User: The target is a helix-turn-helix transcriptional regulator from Eubacteriales.

Target sequence: MENLQDTTINCPYMTMQRLLSGKWTLLILCYLRRGALRFSELMRYMPTLTQATLTKQLRKLENDDLIKRTIYPEVPPRVEYELTETGKELLPVLDTLGQFGMKYLSTHLNIKPEEICSDAGTMDCRCHAIKTK

Starting binder: PPFDLQPWSEEYYIEMLLAVFGFDPNEDEEADEGESELERLARAYRRAVRNAKSPVELRVARRLLANVLRQLQ

Advisor: The structures and binding effects that follow, however plausible, are computed rather than measured.

User: Will the target be bound less tightly after mutating the binder from V to D at position 20?

Advisor: Yes, far less tightly, the prediction says. In the binder's first helix, V20 rests against target I71, and its backbone hydrogen-bonds to target R69. The mutant has no reliable placement, perhaps because a charge is costly beside that hydrophobic isoleucine.

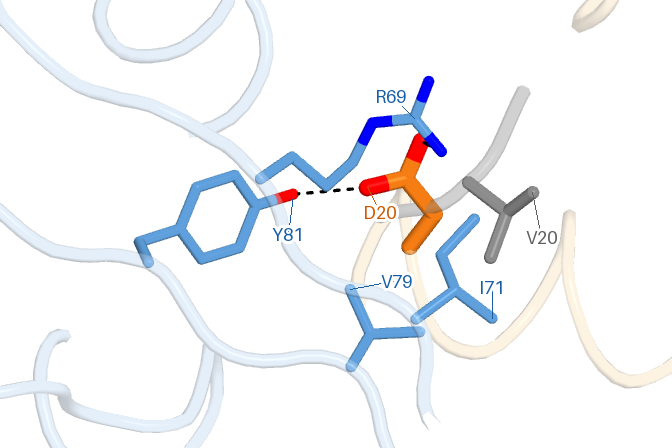
V to D at position 20, with the old side chain gray, the new one orange, and target residues including R69 and I71 blue. Dashes in these pictures mark polar contacts in a single prediction; only those that persist from model to model count as bonds in the text.

User: Do D to E at position 24, E to Y at 27 and E to L at 57 make a better or worse binder?

Advisor: A much worse one, as modelled. Binder D24 only grazes target A52, and binder E27 has no lasting contact, but E57 in the third helix forms a salt bridge with target R69. Leucine cannot do that, though this trial cannot single it out.

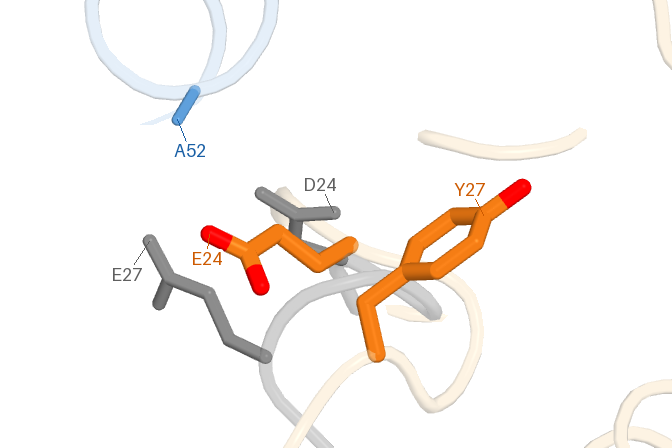
D to E at position 24 and E to Y at 27, overlaid on the earlier pose near target A52.

User: True or false: M to W at position 16 weakens binding.

Advisor: True, predicted binding falls sharply. Binder M16 lies against target P77 and V79. A rigid indole may be too bulky where flexible methionine fits, though tryptophan's contacts are uncertain.

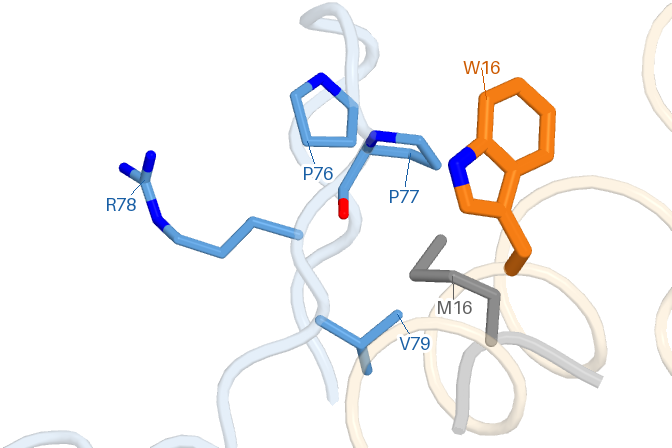
M to W at position 16, with target P76 through V79.

User: Will binding loosen after E to K at position 15?

Advisor: Yes, it is expected to loosen greatly. Binder E15 leans on target F39, while the lysine variant finds no convincing fit. Repulsion from nearby target R38 is one possible cause.

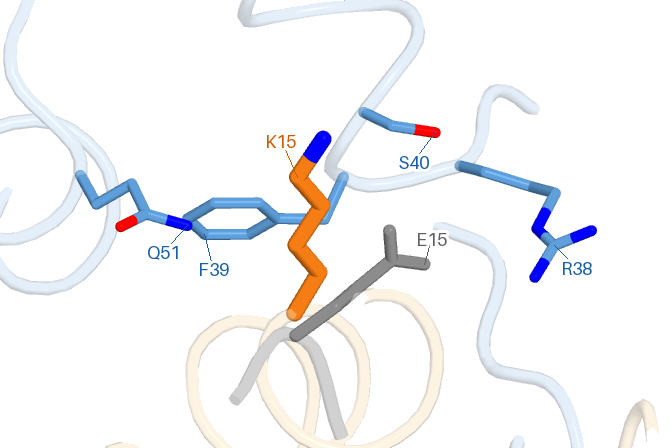
E to K at position 15, overlaid on the earlier pose beside target R38 and F39.

User: Is the binder better or worse with L to Y at position 18?

Advisor: Better, by prediction, and this becomes the baseline. The leucine touches target Q51 and T55, whereas tyrosine meets target F39, Q51 and A52. Its broad ring plausibly suits the aromatic F39. Elsewhere, binder F3 gains contact with target Y45, and binder L5 with target S40.

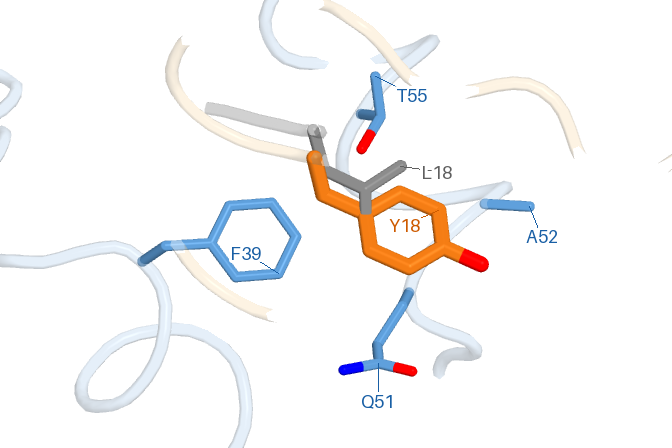
L to Y at position 18, with target F39, Q51, A52 and T55.

User: True or false: F to W at position 3, Y to N at 12 and I to L at 14 leave binding below the baseline.

Advisor: True, far below in the prediction. Binder F3 lies against target E41, R44 and Y45, and binder I14 just brushes target Q51. Binder Y12 covers target P76 and P77 and hydrogen-bonds to the latter's backbone. Asparagine may be too short for that, but the new contacts are unclear and any of the mutations could contribute.

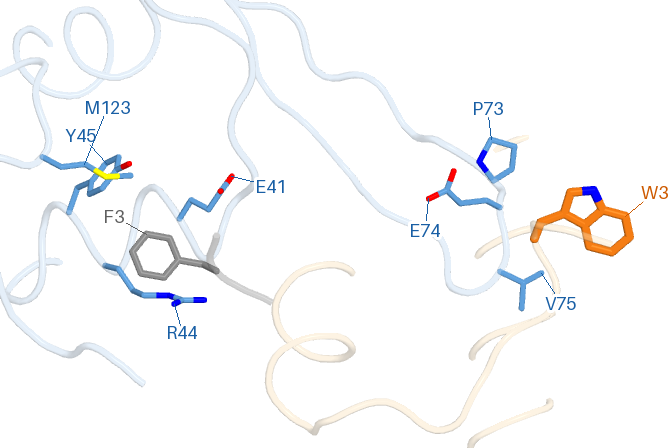
F to W at position 3, overlaid on the earlier pose with target residues including E41, R44 and Y45.

User: Will the target be held less tightly after Y to P at position 13?

Advisor: Yes, the computed hold is much weaker. Binder Y13 has no consistent target partner, so contacts do not explain this. Proline may distort the first helix, which carries several interface residues.

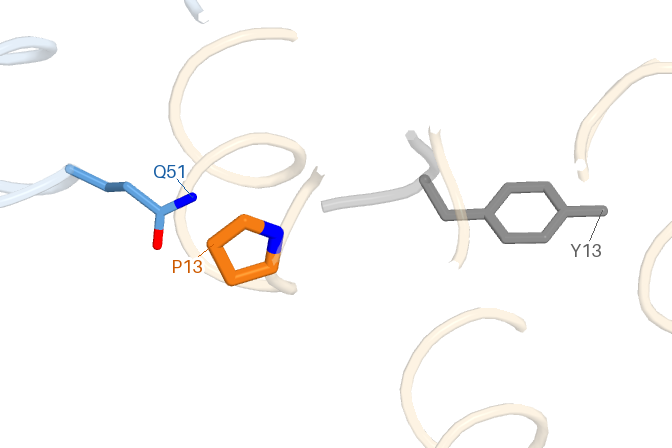
Y to P at position 13, overlaid on the earlier pose with target Q51.

User: Does L to A at position 64 improve or worsen the binder?

Advisor: It worsens predicted binding greatly. L64, in the binder's third helix, presses against target P77. Alanine probably leaves a gap beside that ring, although the mutant cannot be placed with confidence.

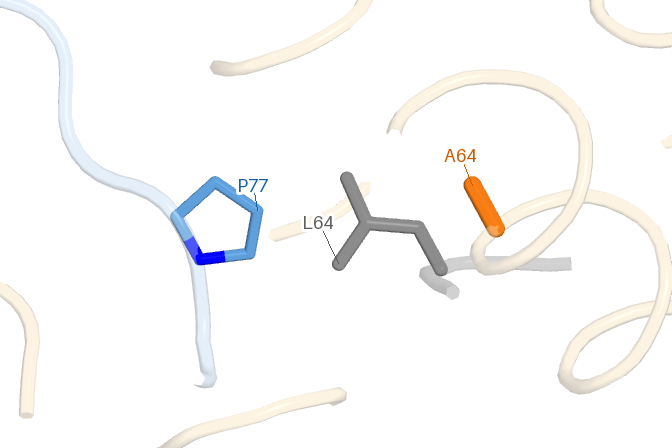
L to A at position 64, beside target P77.

User: True or false: with E to W at position 57, the binder no longer matches the baseline.

Advisor: True, it is expected to bind far less well. The salt bridge from binder E57 to target R69 is forfeited, and no clear arrangement emerges. As with the earlier leucine, losing the negative charge is a likely cost.

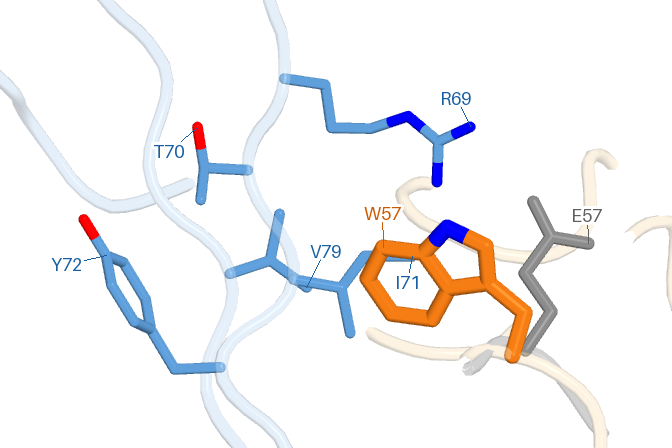
E to W at position 57, overlaid on the earlier pose near target R69 and I71.

User: Will binding weaken after M to E at position 16, G to Y at 22 and V to L at 56?

Advisor: Yes, severely, as modelled. Binder M16 contacts target P77, R78 and V79, binder G22 skims target T55 and R59, and binder V56 meets target I71. The new contacts are unresolved. A charge against proline and valine looks unfavorable, but its effect is not isolated.

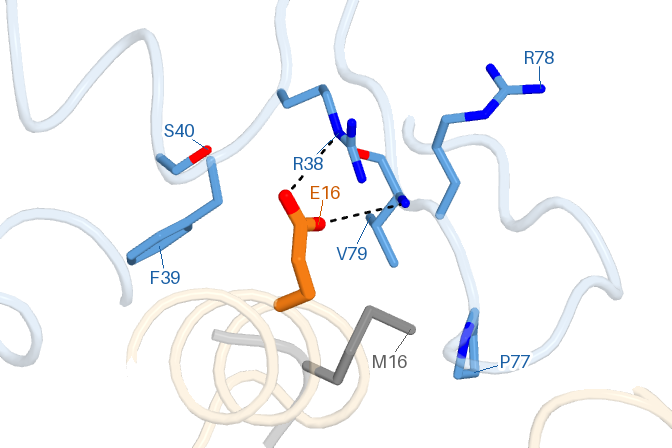
M to E at position 16, with target residues including P77, R78 and V79.

User: Does E to R at position 15 give a better or worse binder?

Advisor: A far worse one, by prediction. In this baseline, binder E15 forms a salt bridge with target R38, touches target F39 and S40, and hydrogen-bonds to that serine. Arginine, like lysine, yields no dependable complex, suggesting that positive charge is unwelcome near R38.

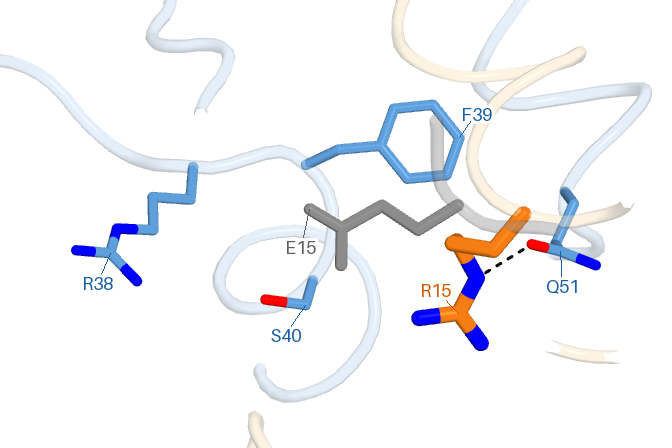
E to R at position 15, with target R38, F39, S40 and Q51.

User: True or false: Y to L at position 12, Y to D at 18 and R to Q at 59 reduce affinity.

Advisor: True, expected affinity drops steeply. The binder gives up the Y12 ring on target P76 and P77 and the Y18 ring on target F39, Q51 and A52. Binder R59, which touches target P73, changes too. Lost aromatic packing is plausible, but the causes cannot be separated.

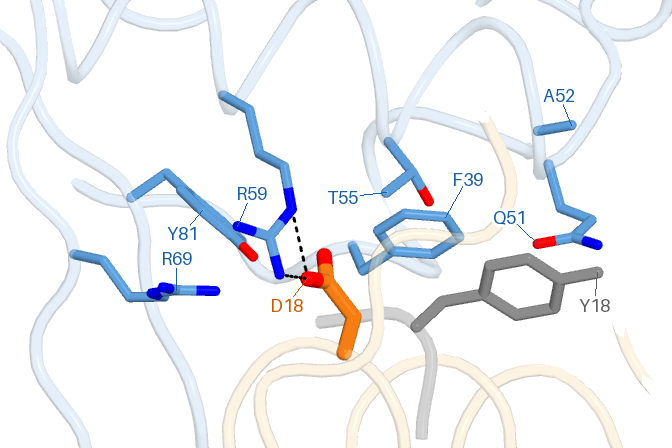
Y to D at position 18, with target residues including F39, Q51 and A52.

User: Will the grip loosen after M to L at position 16?

Advisor: Yes, the predicted grip loosens, though less than with tryptophan. Methionine runs along target P77, R78 and V79, while leucine's placement is uncertain. Both are hydrophobic, so the unbranched shape seems to matter.

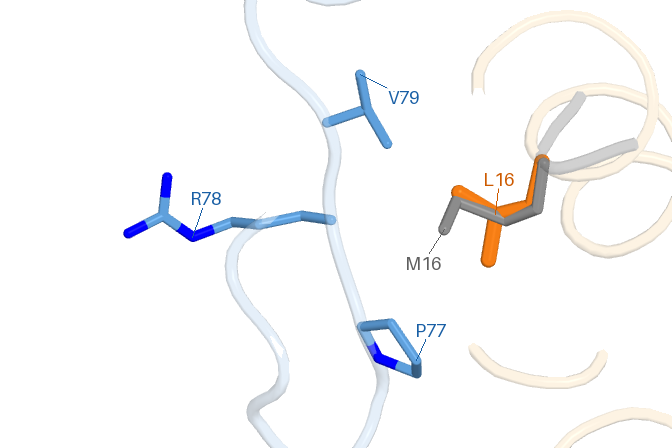
M to L at position 16, with target P77, R78 and V79.

User: Is the binder better or worse with P to R at position 7, Y to F at 12 and V to D at 20?

Advisor: Much worse, as computed. Binder P7 only brushes target P76, and phenylalanine lacks the hydroxyl that likely links binder Y12 to the backbone of target P77. The aspartate is already very damaging alone, so this says little about the other mutations.

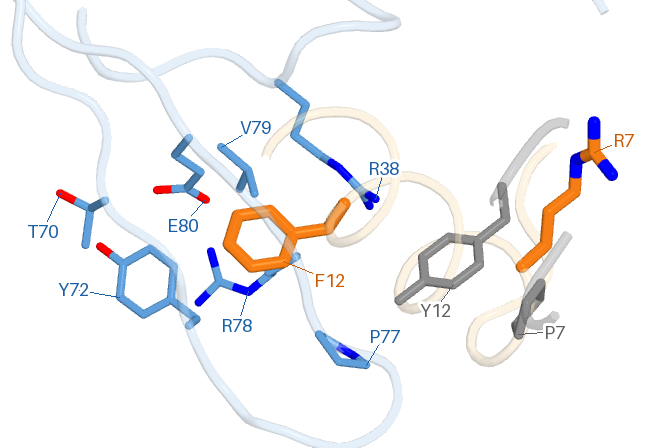
Y to F at position 12 and P to R at 7, overlaid on the earlier pose near target P77 and R78.

User: True or false: P to E at position 7, E to Q at 15 and A to I at 19 weaken binding.

Advisor: True, modelled binding is weaker. Binder P7 has little contact to lose, but glutamine cannot keep the salt bridge to target R38. Binder A19 nestles against target F39 and V79, its backbone hydrogen-bonding to target R69 and Y81. Isoleucine might crowd that spot, though neither the new geometry nor the culprit is established.

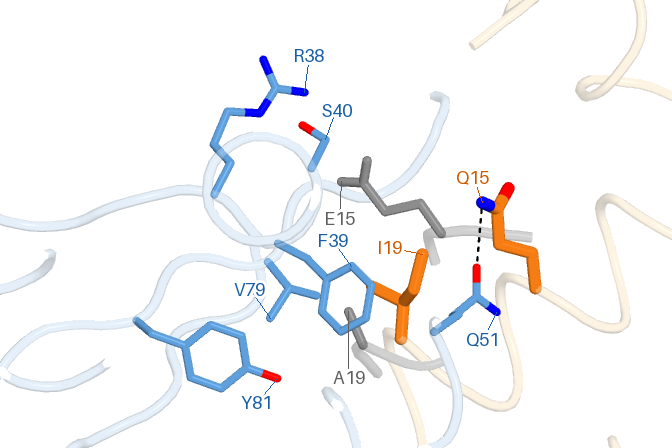
A to I at position 19 and E to Q at 15, near target R38, F39, V79 and Y81.

User: Will the target be bound less tightly after E to N at position 15, N to R at 51 and R to I at 63?

Advisor: No, far more tightly by prediction, and all three enter the baseline. Binder N15 keeps contact with target F39 and trades the links to target R38 and S40 for a hydrogen bond to target Q51. Binder position 51, in the second helix, has no stable contact before or after.

Binder I63 loses arginine's hydrogen bonds to the backbone of target P73 and E74 but stays against target V75 and P77, a nonpolar patch that may suit isoleucine. Binder Y12 also loses its packing on target P76 and P77. The contacts do not fully explain the gain, and no single mutation can claim it.

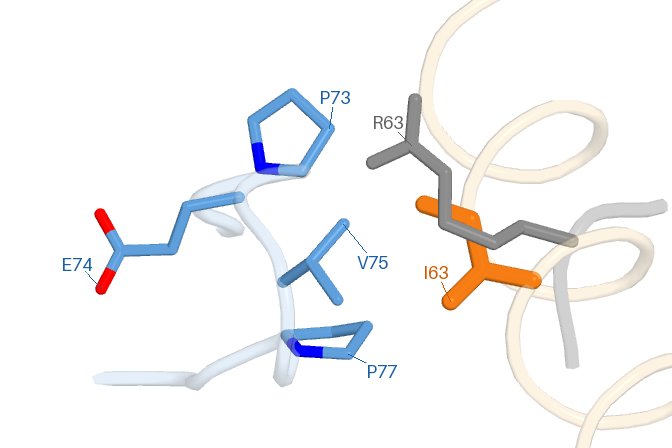
R to I at position 63, with target P73, E74, V75 and P77.

User: Do F to E at position 3, G to E at 22 and F to I at 23 make a better or worse binder?

Advisor: A better one, as predicted, and these loop mutations join the baseline. Where glycine only skims target T55 and R59, binder E22 settles against both and forms a salt bridge with the arginine. Binder E3 gives up phenylalanine's contacts with target E41, R44 and Y45, and binder position 23 still has no regular partner. The new charge pair may outweigh the losses, but it is not tested alone.

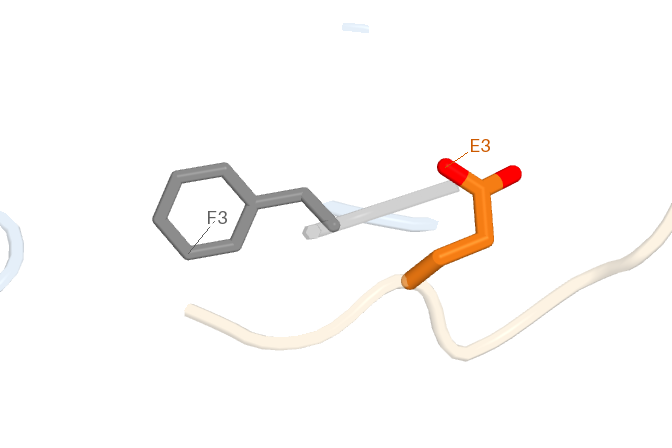
F to E at position 3, with the old binder overlaid on the new pose.

User: True or false: V to A at position 20, N to E at 26 and R to I at 59 leave binding below the baseline.

Advisor: False, predicted binding is comparable, and the baseline stays. Binder A20 keeps the backbone hydrogen bond to target R69, which needs no valine side chain. Binder position 26 remains unengaged, and binder I59 retains only a trace of arginine's contact with target P73. Binder P2 picks up target R44 and Y45, and binder D4 pairs with target R38, without net benefit.

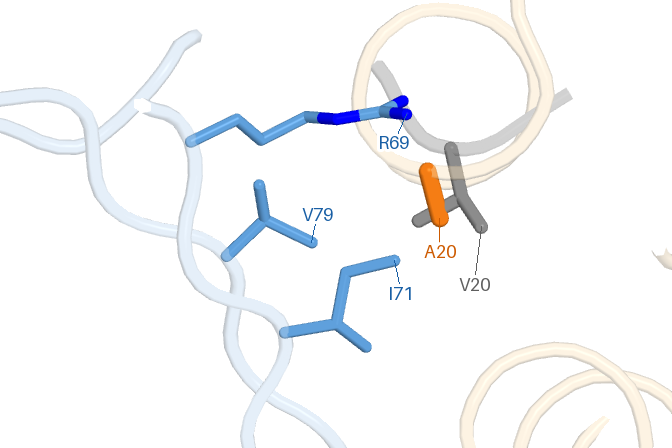
V to A at position 20, with target R69, I71 and V79.

User: Will binding loosen after E to D at position 30?

Advisor: No, it is computed to be about equally tight, and the mutation is not kept. Neither acid in this binder loop engages the target consistently. Binder Y18 loses contact with target F39, at no evident cost.

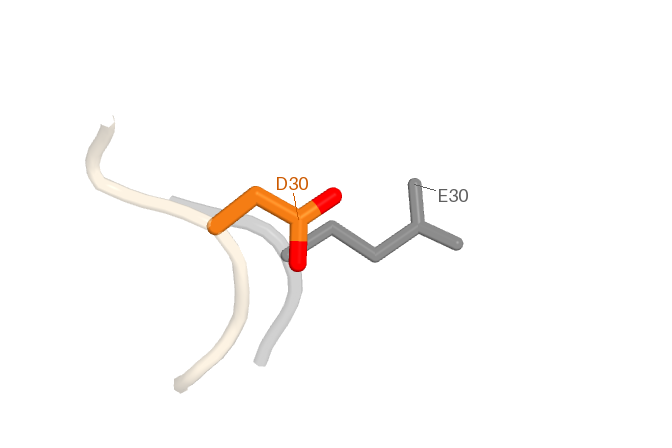
E to D at position 30, with no target residue close enough to draw.

User: Which design is best overall?

Advisor: The baseline from trial 17, which is predicted to bind far better than the start, with a confidently modelled interface. Its new residues are E3, N15, Y18, E22, I23, R51 and I63.

Final binder: PPEDLQPWSEEYYINMLYAVFEIDPNEDEEADEGESELERLARAYRRAVRRAKSPVELRVARILLANVLRQLQ

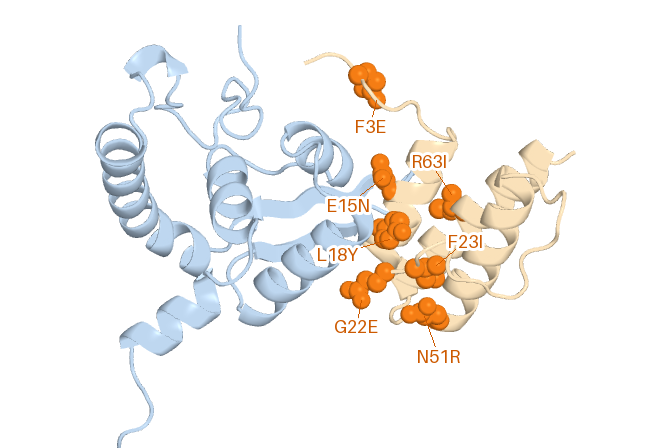
The whole final complex, with the target pale blue, the binder pale orange and side chains that differ from the start as orange spheres.

User: What does this target want from a binder?

Advisor: The predictions favor well-fitted nonpolar side chains around the target's proline-rich stretch from I71 to V79, supplied by binder W8, M16, V56, V60, I63 and L64, with binder Y12 hydrogen-bonding to the backbone there. Around target F39, they favor a binder with aromatic Y18, small A19 and neutral, polar N15. Acidic binder residues E57 and E22 pair with target R69 and R59, respectively. Of the retained mutations, only the tyrosine at 18 shows a predicted benefit on its own.

They argue against giving the binder a positive charge at 15, aspartate at 20 or proline at 13, and against replacing M16, shrinking L64 or removing the acid at 57.